Interviewer: What chemical problem does this site pose?

Designer: The target, a CZB domain-containing protein from Sulfurimonadaceae, presents helices on which aromatic and aliphatic side chains lie among charged ones. A binder has to cover the greasy surface without stranding those charges away from water. All structures and binding effects discussed here are model predictions, not experimental findings.

Interviewer: The target sequence is: MFKANGYKTVFRQEVHTEFASEKECRLGKWYDNGIGYEKFSKCPSYTKMAAPHKEVHESIKKAVECVEKGTCTQESQNVMTYFNQAEEASKHVIEILTQLLKEEKNLRHSL

The starting design, a minibinder of 65 residues, is: DEATREMSRIANNFLNPIFKIKKAAWRVLRRKNGGGASEEEAEFEAAAEAAEALEEAMFEVMAEQ

A model of the two together, with the target as the first chain:
């Protein structure tokens, strides 16, 4: 997940914006043009994933900004707050994915 | 059913690697001079790899439906 690269960026104090974007695109690719879109886009909860998915990315981007500024020690509480926000948003994404499994199964049984 | 239970299992297993990753990051932020400890780095790398493996399992569950 994109979160692991964000944590690594802070741990190593190295900027890896290219790797963060690539990890971000995994779920986004699945959602926009992948199997997720093909199989689950008719599900009522499908569009609900966009908000928590965006929140994961925004929270991690905020957390890693301290590396470019060299301020991570001074901002350590803020960094941990952003990581916690990303974790909560990630739980929401997983809950929605689980709901999509149920909704897709219900749609199939309508045959 | 089985897919839903597997997703719950994956979600629970994410908590352990993510907690270890956050703990290591927090220790680096507090231990400015000790941030290069190789055992902490190895534990961090293993936890990050475990989190990535769980992500792959998640996508496999969604694909198998």
């Amino acid at each position: 997940m994109f979160k692991a690269n964000g944590y690594k960026t802070v741990f190593r104090q190295e900027v890896h914006t290219e790797f963060a974007s690539e990890k971000e695109c995994r779920l986004g690719k699945w959602y926009d043009n992948g199997i997720g879109y093909e199989k689950f886009s008719k599900c009522p909860s499908y569009t609900k994933m966009a908000a928590p998915h965006k929140e994961v990315h925004e929270s991690i981007k905020k957390a890693v900004e301290c590396v470019e500024k060299g301020t991570c020690t001074q901002e350590s509480q803020n960094v941990m707050t952003y990581f916690n926000q990303a974790e909560e948003a990630s739980k929401h994404v997983i809950e929605i994915l689980t709901q999509l499994l149920k909704e897709e199964k219900n749609l199939r049984h309508s045959l | 059913d089985e897919a839903t239970r597997e997703m719950s299992r994956i979600a629970n297993n994410f908590l352990n690697p993510i907690f270890k990753i956050k703990k290591a990051a927090w220790r680096v932020l507090r231990r400015k001079n000790g941030g290069g400890a190789s055992e902490e780095e190895a534990e961090f790398e293993a936890a990050a790899e475990a989190a990535e493996a769980l992500e792959e399992a998640m996508f496999e569950v969604m694909a198998e439906q």

It serves as the baseline until a step improves on it. What does E55V, in the binder's second helix, do?

Designer: It scores about level with the baseline, so E55 stays. Valine keeps the contact with target M1 but gives up a hydrogen bond to that residue's backbone, which suggests the bond adds little.

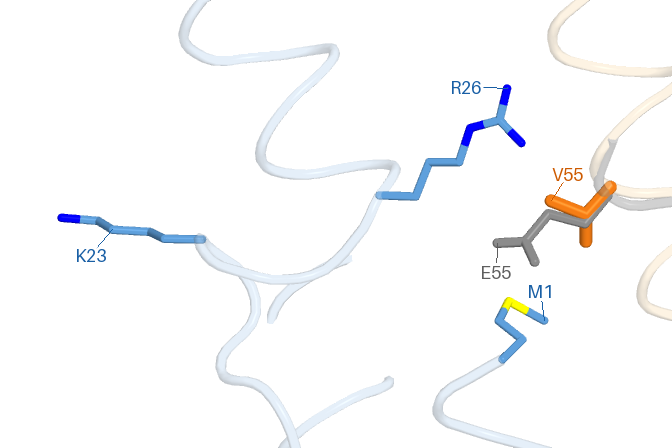
E55V is shown near target M1, K23 and R26, with the old side chain gray, the new one orange and target residues blue. In every panel, a dashed line is a polar contact in that particular model; the discussion ignores those that don't recur across predictions.

Interviewer: What about A24W+E45V, one substitution in each helix?

Designer: That variant is expected to be a weaker binder and is dropped. Binder A24 lies against target F11, and E45 pairs with target R12. The variant has no reliable predicted placement. Crowding by tryptophan or the loss of the salt bridge could be responsible.

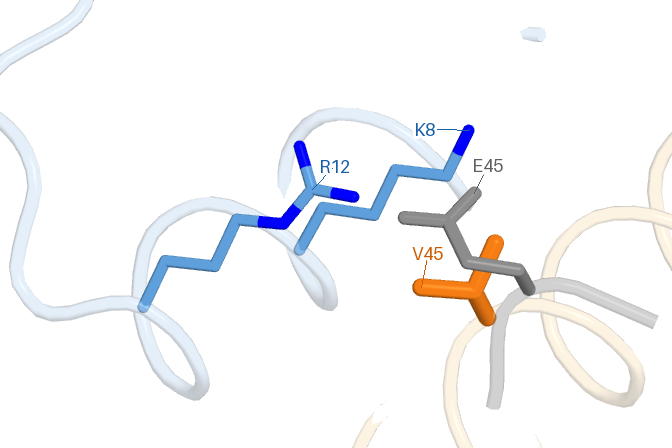
E45V is shown with target K8 and R12.

Interviewer: And F59T, in the second helix?

Designer: It is less likely to bind, by the model, so F59 stays. The ring rests against target R26, L27 and W30. Threonine is probably too small and polar to cover that patch, though its own contacts cannot be predicted with confidence.

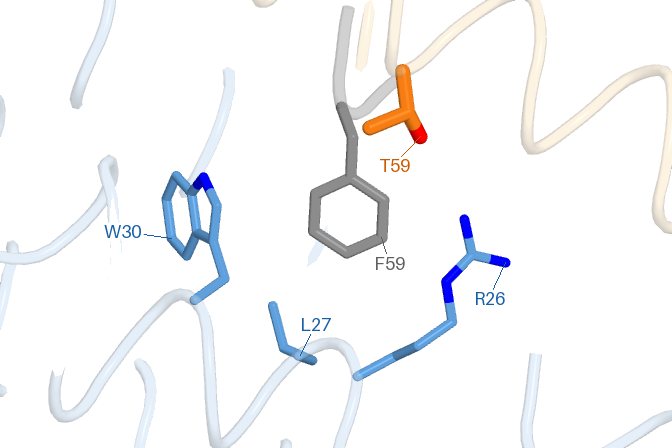
F59T is laid onto the earlier design's pose beside target R26, L27 and W30.

Interviewer: How does M7F fare, early in the first helix?

Designer: It scores above the baseline and replaces it. Methionine reaches target L97 and L101, while phenylalanine also reaches I94 and T98, so the broad ring seems to cover this helix face better. Elsewhere, binder K22 gains a salt bridge with target E87, binder A63 meets target I35, and binder M58 moves from target L97 to I94.

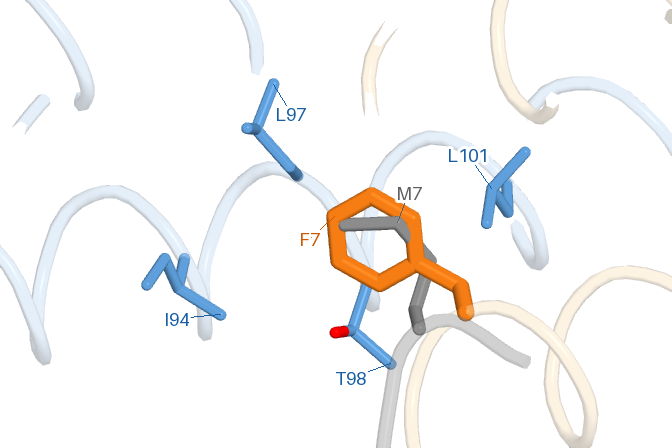
M7F is shown with target I94, L97, T98 and L101.

Interviewer: What happens with F7R?

Designer: The design is expected to be a much weaker binder, and F7 stays. No dependable bound arrangement emerges. Arginine would bring a charge to the largely nonpolar patch under the ring, probably at a high cost in lost hydration.

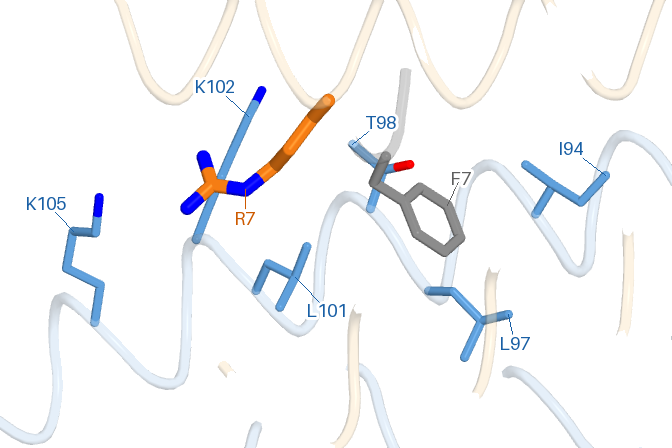
F7R is shown with target I94, L97, T98, L101, K102 and K105.

Interviewer: And E56D, in the second helix?

Designer: Predicted binding is essentially unchanged, so E56 remains. Both acids form a salt bridge with target R26, which apparently tolerates either length. Binder F7 loses contact with target I94 without evident cost.

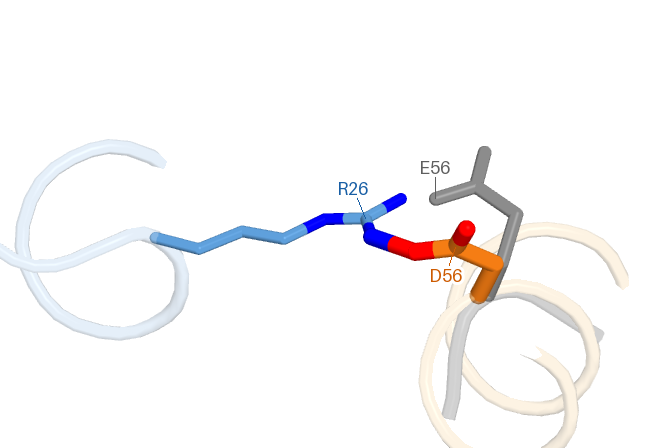
E56D is shown with target R26.

Interviewer: What does R31S do, late in the first helix?

Designer: It scores about the same and is not kept. Arginine has no consistent partner on the target, and serine only grazes target T73, so little changes at the interface.

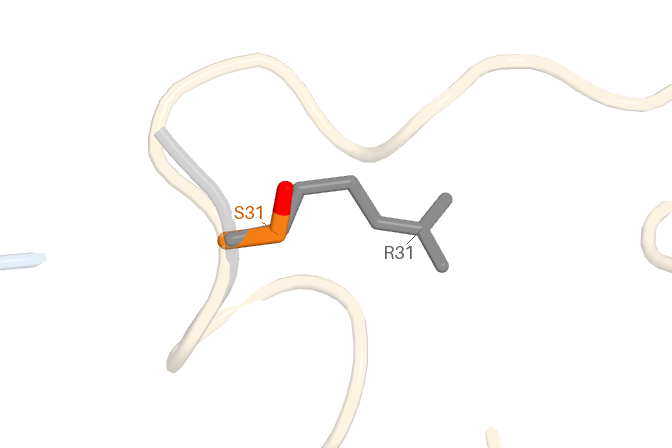
R31S is shown with no target residue close enough to draw.

Interviewer: How about A24L?

Designer: The model makes it more likely to bind, and it joins the baseline. In the current design alanine only brushes target F11, whereas leucine sits against the ring, a plausible source of the gain. The earlier tryptophan may have been too bulky, but it came with another substitution. Binder D1 also settles against target K105, while F7 loses target I94.

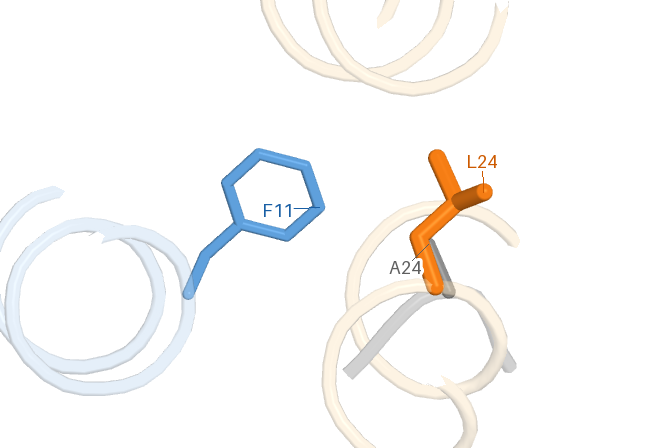
A24L is shown with target F11.

Interviewer: And E52I, in the second helix?

Designer: It is about as likely to bind as the baseline, by the model, and E52 stays. A glancing contact with target R26 gives way to an equally faint one with target K23, so isoleucine seems to find little to bury itself against.

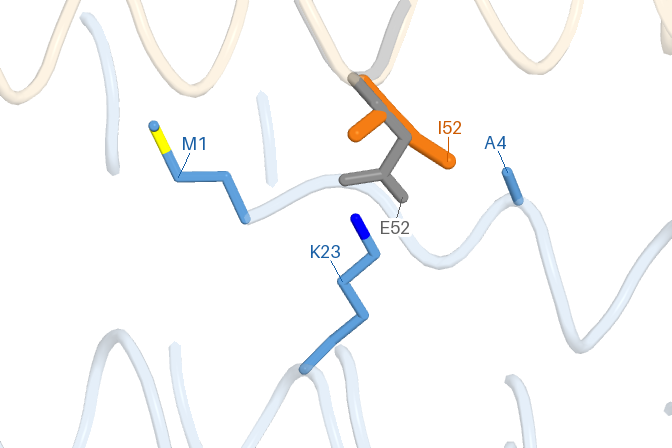
E52I is shown with target M1, A4 and K23.

Interviewer: What comes of F7N?

Designer: It scores far below the baseline and is discarded. Phenylalanine covers target L97, T98 and L101, and with asparagine the binder cannot be placed reliably. Taken with arginine, this suggests that the patch disfavors polar side chains, charged or not.

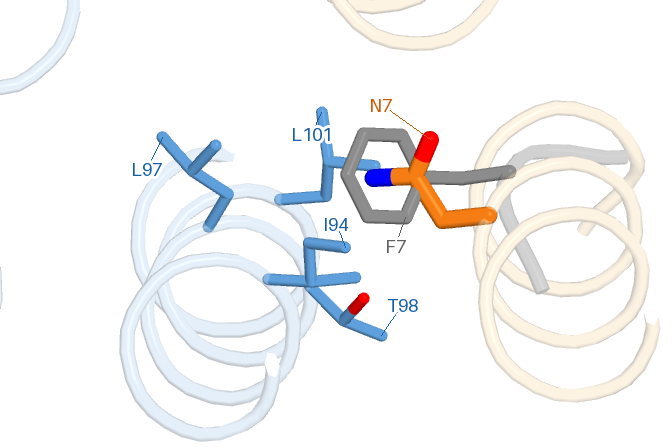
F7N is shown with target I94, L97, T98 and L101.

Interviewer: And N13R, in the first helix?

Designer: Expected binding hardly moves, so N13 remains. Neither side chain holds a steady contact with the target, which probably explains why the added charge matters so little.

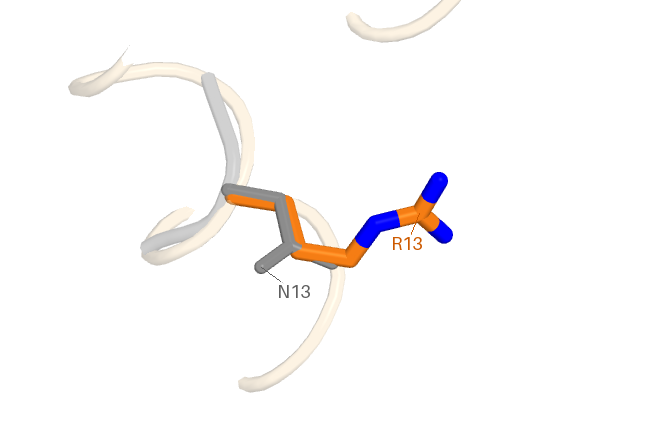
N13R is shown with no target residue near enough to draw.

Interviewer: How does I21V+F44W turn out?

Designer: It is far less likely to bind, by the model, and neither substitution is kept. Valine in the first helix still meets target Y7. In the second, tryptophan retains target K8 and F11 but loses Y7. Binder L29 also loses target V79 and M80, and D1 its salt bridge with target K105, although T4 gains target K102. The pair may disturb how the whole binder sits, but their effects cannot be separated.

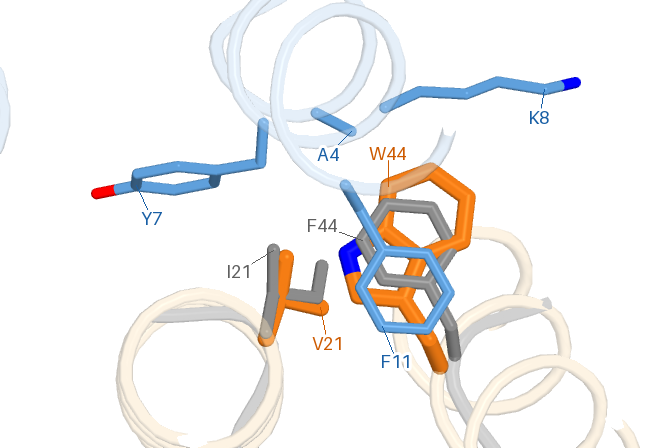
I21V+F44W is shown with target A4, Y7, K8 and F11.

Interviewer: What about F7M+K22L, both in the first helix?

Designer: This step scores far below the baseline and is dropped, with no trustworthy pose. It undoes the earlier gain at binder position 7. It also removes a lysine that lies along target Y7 and M80, hydrogen bonds to N84 and pairs with E87. Both losses may contribute.

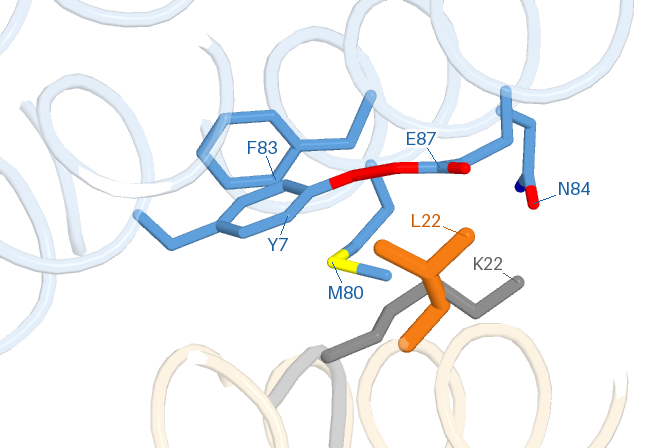
K22L is shown with target Y7, M80, F83, N84 and E87.

Interviewer: And V28A+F59Y?

Designer: The result is expected to be a stronger binder, and both substitutions carry forward. Alanine in the first helix still touches target F11. Tyrosine preserves the ring's contacts with target R26, L27 and W30 and adds a hydrogen bond to the L27 backbone. Binder G35 gains a backbone hydrogen bond with target F11, while K22 loses its salt bridge and D1 some packing. Either new bond could help, so neither substitution gets sole credit.

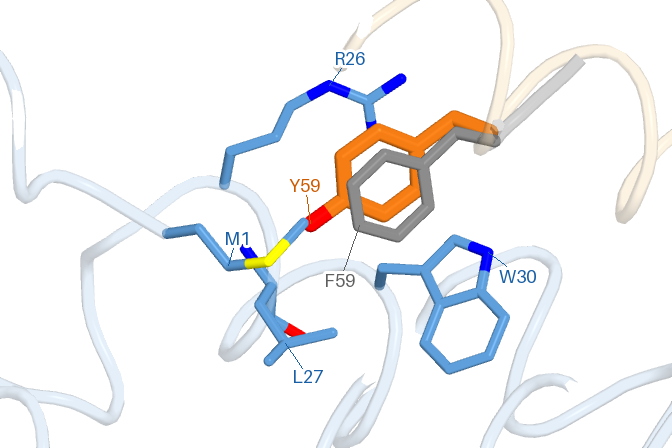
F59Y is shown with target M1, R26, L27 and W30.

Interviewer: What does R31S+F44D give?

Designer: A design far less likely to bind, by the model, so the baseline stands. Binder R31 only skims target F11 and T73, whereas F44 nestles against target Y7, K8 and F11. The new pose is uncertain. Since R31S alone was neutral on an earlier baseline, the likelier cause is trading that ring for a small acid.

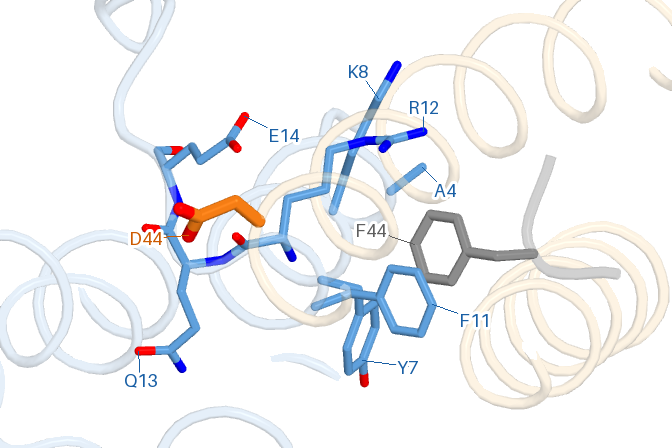
F44D is laid onto the earlier design's pose near target residues including Y7, K8, F11 and R12.

Interviewer: How about L29Q, in the first helix?

Designer: It is expected to be a much weaker binder, and L29 stays. Leucine fits among target V10, C72, S76, V79 and M80, with its backbone hydrogen bonded to T73. Glutamine makes no lasting contact, presumably because its amide suits this mostly nonpolar site poorly. The binder shifts, losing contacts with target Y7 and M1 and the hydrogen bond to target L27.

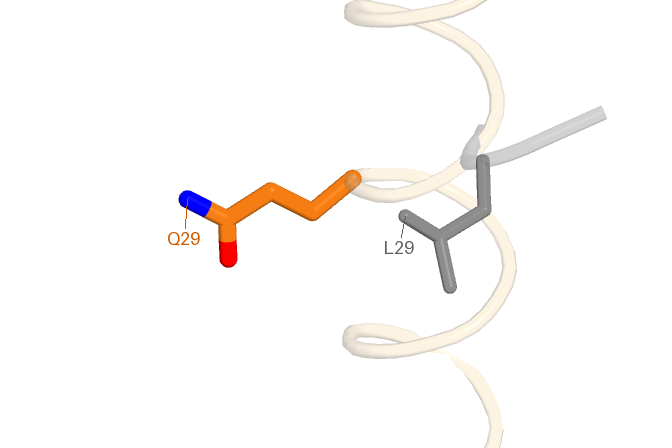
L29Q is shown with the old binder laid onto the new pose and no target residue close enough to draw.

Interviewer: And A25I, a turn earlier on that helix?

Designer: It scores above the baseline and is adopted. Alanine scarcely reaches target Y7, V10 and F11, while isoleucine presses against Y7, F11 and F83, apparently filling space among the rings. Binder E55 gains a hydrogen bond to the backbone of target F2. In exchange, binder K22, L24 and L29 lose their contacts with target Y7, F11 and M80, respectively.

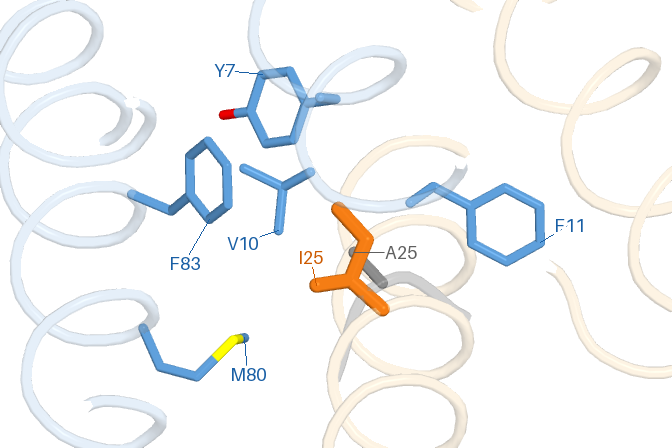
A25I is shown with target Y7, V10, F11, M80 and F83.

Interviewer: What does K22L do alone?

Designer: By the model it is less likely to bind, so K22 stays. Lysine touches target M80 and hydrogen bonds to N84. Leucine meets target Y7, M80 and F83 but cannot make that bond, and the extra packing seems not to compensate. Binder F14 also loses target I94, while E52 gains a salt bridge with target K8.

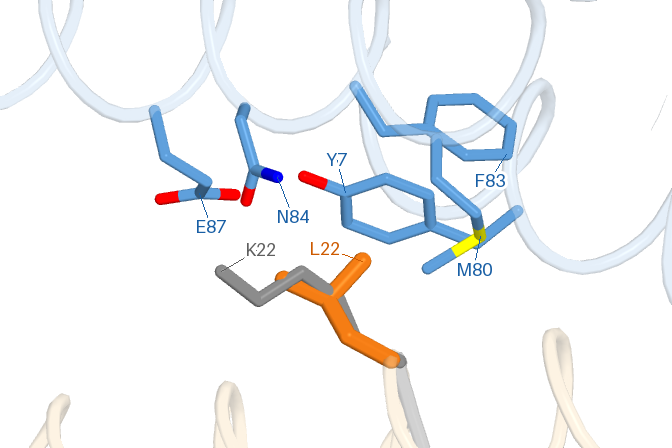
K22L is shown with target Y7, M80, F83, N84 and E87.

Interviewer: And W26N, in the first helix?

Designer: It scores about level with the baseline and is not adopted. Tryptophan spans target S76, Q77 and M80, and asparagine keeps only M80. Binder K22 gains contact with target E87, Y59 regains its hydrogen bond, and E55 loses its bond to target F2. These shifts may cancel, or the ring may add little.

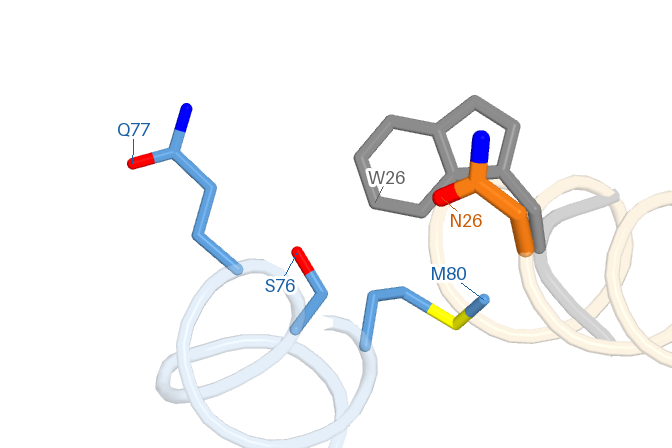
W26N is shown with target S76, Q77 and M80.

Interviewer: Which design is best overall?

Designer: The one carrying M7F+A24L+A25I+V28A+F59Y. It is expected to be a much stronger binder than the start, and its interface is predicted with confidence. Its sequence is: DEATREFSRIANNFLNPIFKIKKLIWRALRRKNGGGASEEEAEFEAAAEAAEALEEAMYEVMAEQ

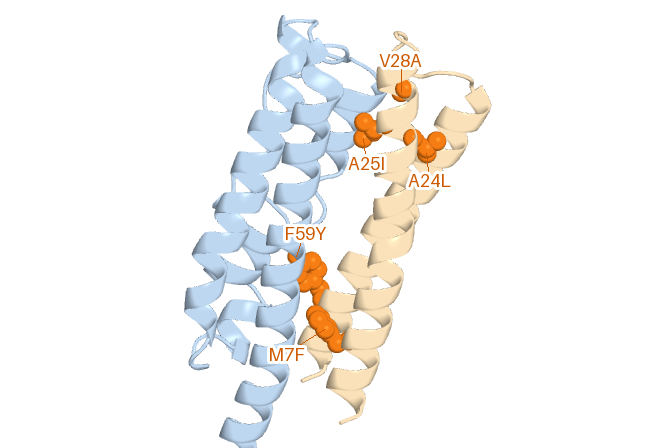
The final complex is shown with the target pale blue, the binder pale orange and side chains that differ from the start as orange spheres.

Interviewer: What does this target want from a binder?

Designer: The predictions favor well-fitted nonpolar side chains on three patches. Against target L97, T98 and L101, binder position 7 does best with phenylalanine among the residues tried. Against target R26, L27 and W30, position 59 suits an aromatic ring. Around target Y7, F11, V79 and F83, they favor isoleucine at binder position 25, leucine at 29 and probably phenylalanine at 44. Leucine at 24 helps when introduced, although its packing fades once I25 is present.

They also favor lysine over leucine at binder position 22, where it can hydrogen bond to target N84. Binder positions 13, 26, 31, 52, 55 and 56 tolerate the single substitutions tried, without gain. What the predictions disfavor is a polar or charged side chain in place of the nonpolar anchors at 7 and 29, a small polar one at 59 and probably 44, and extra packing at 22 bought by giving up its polar contact.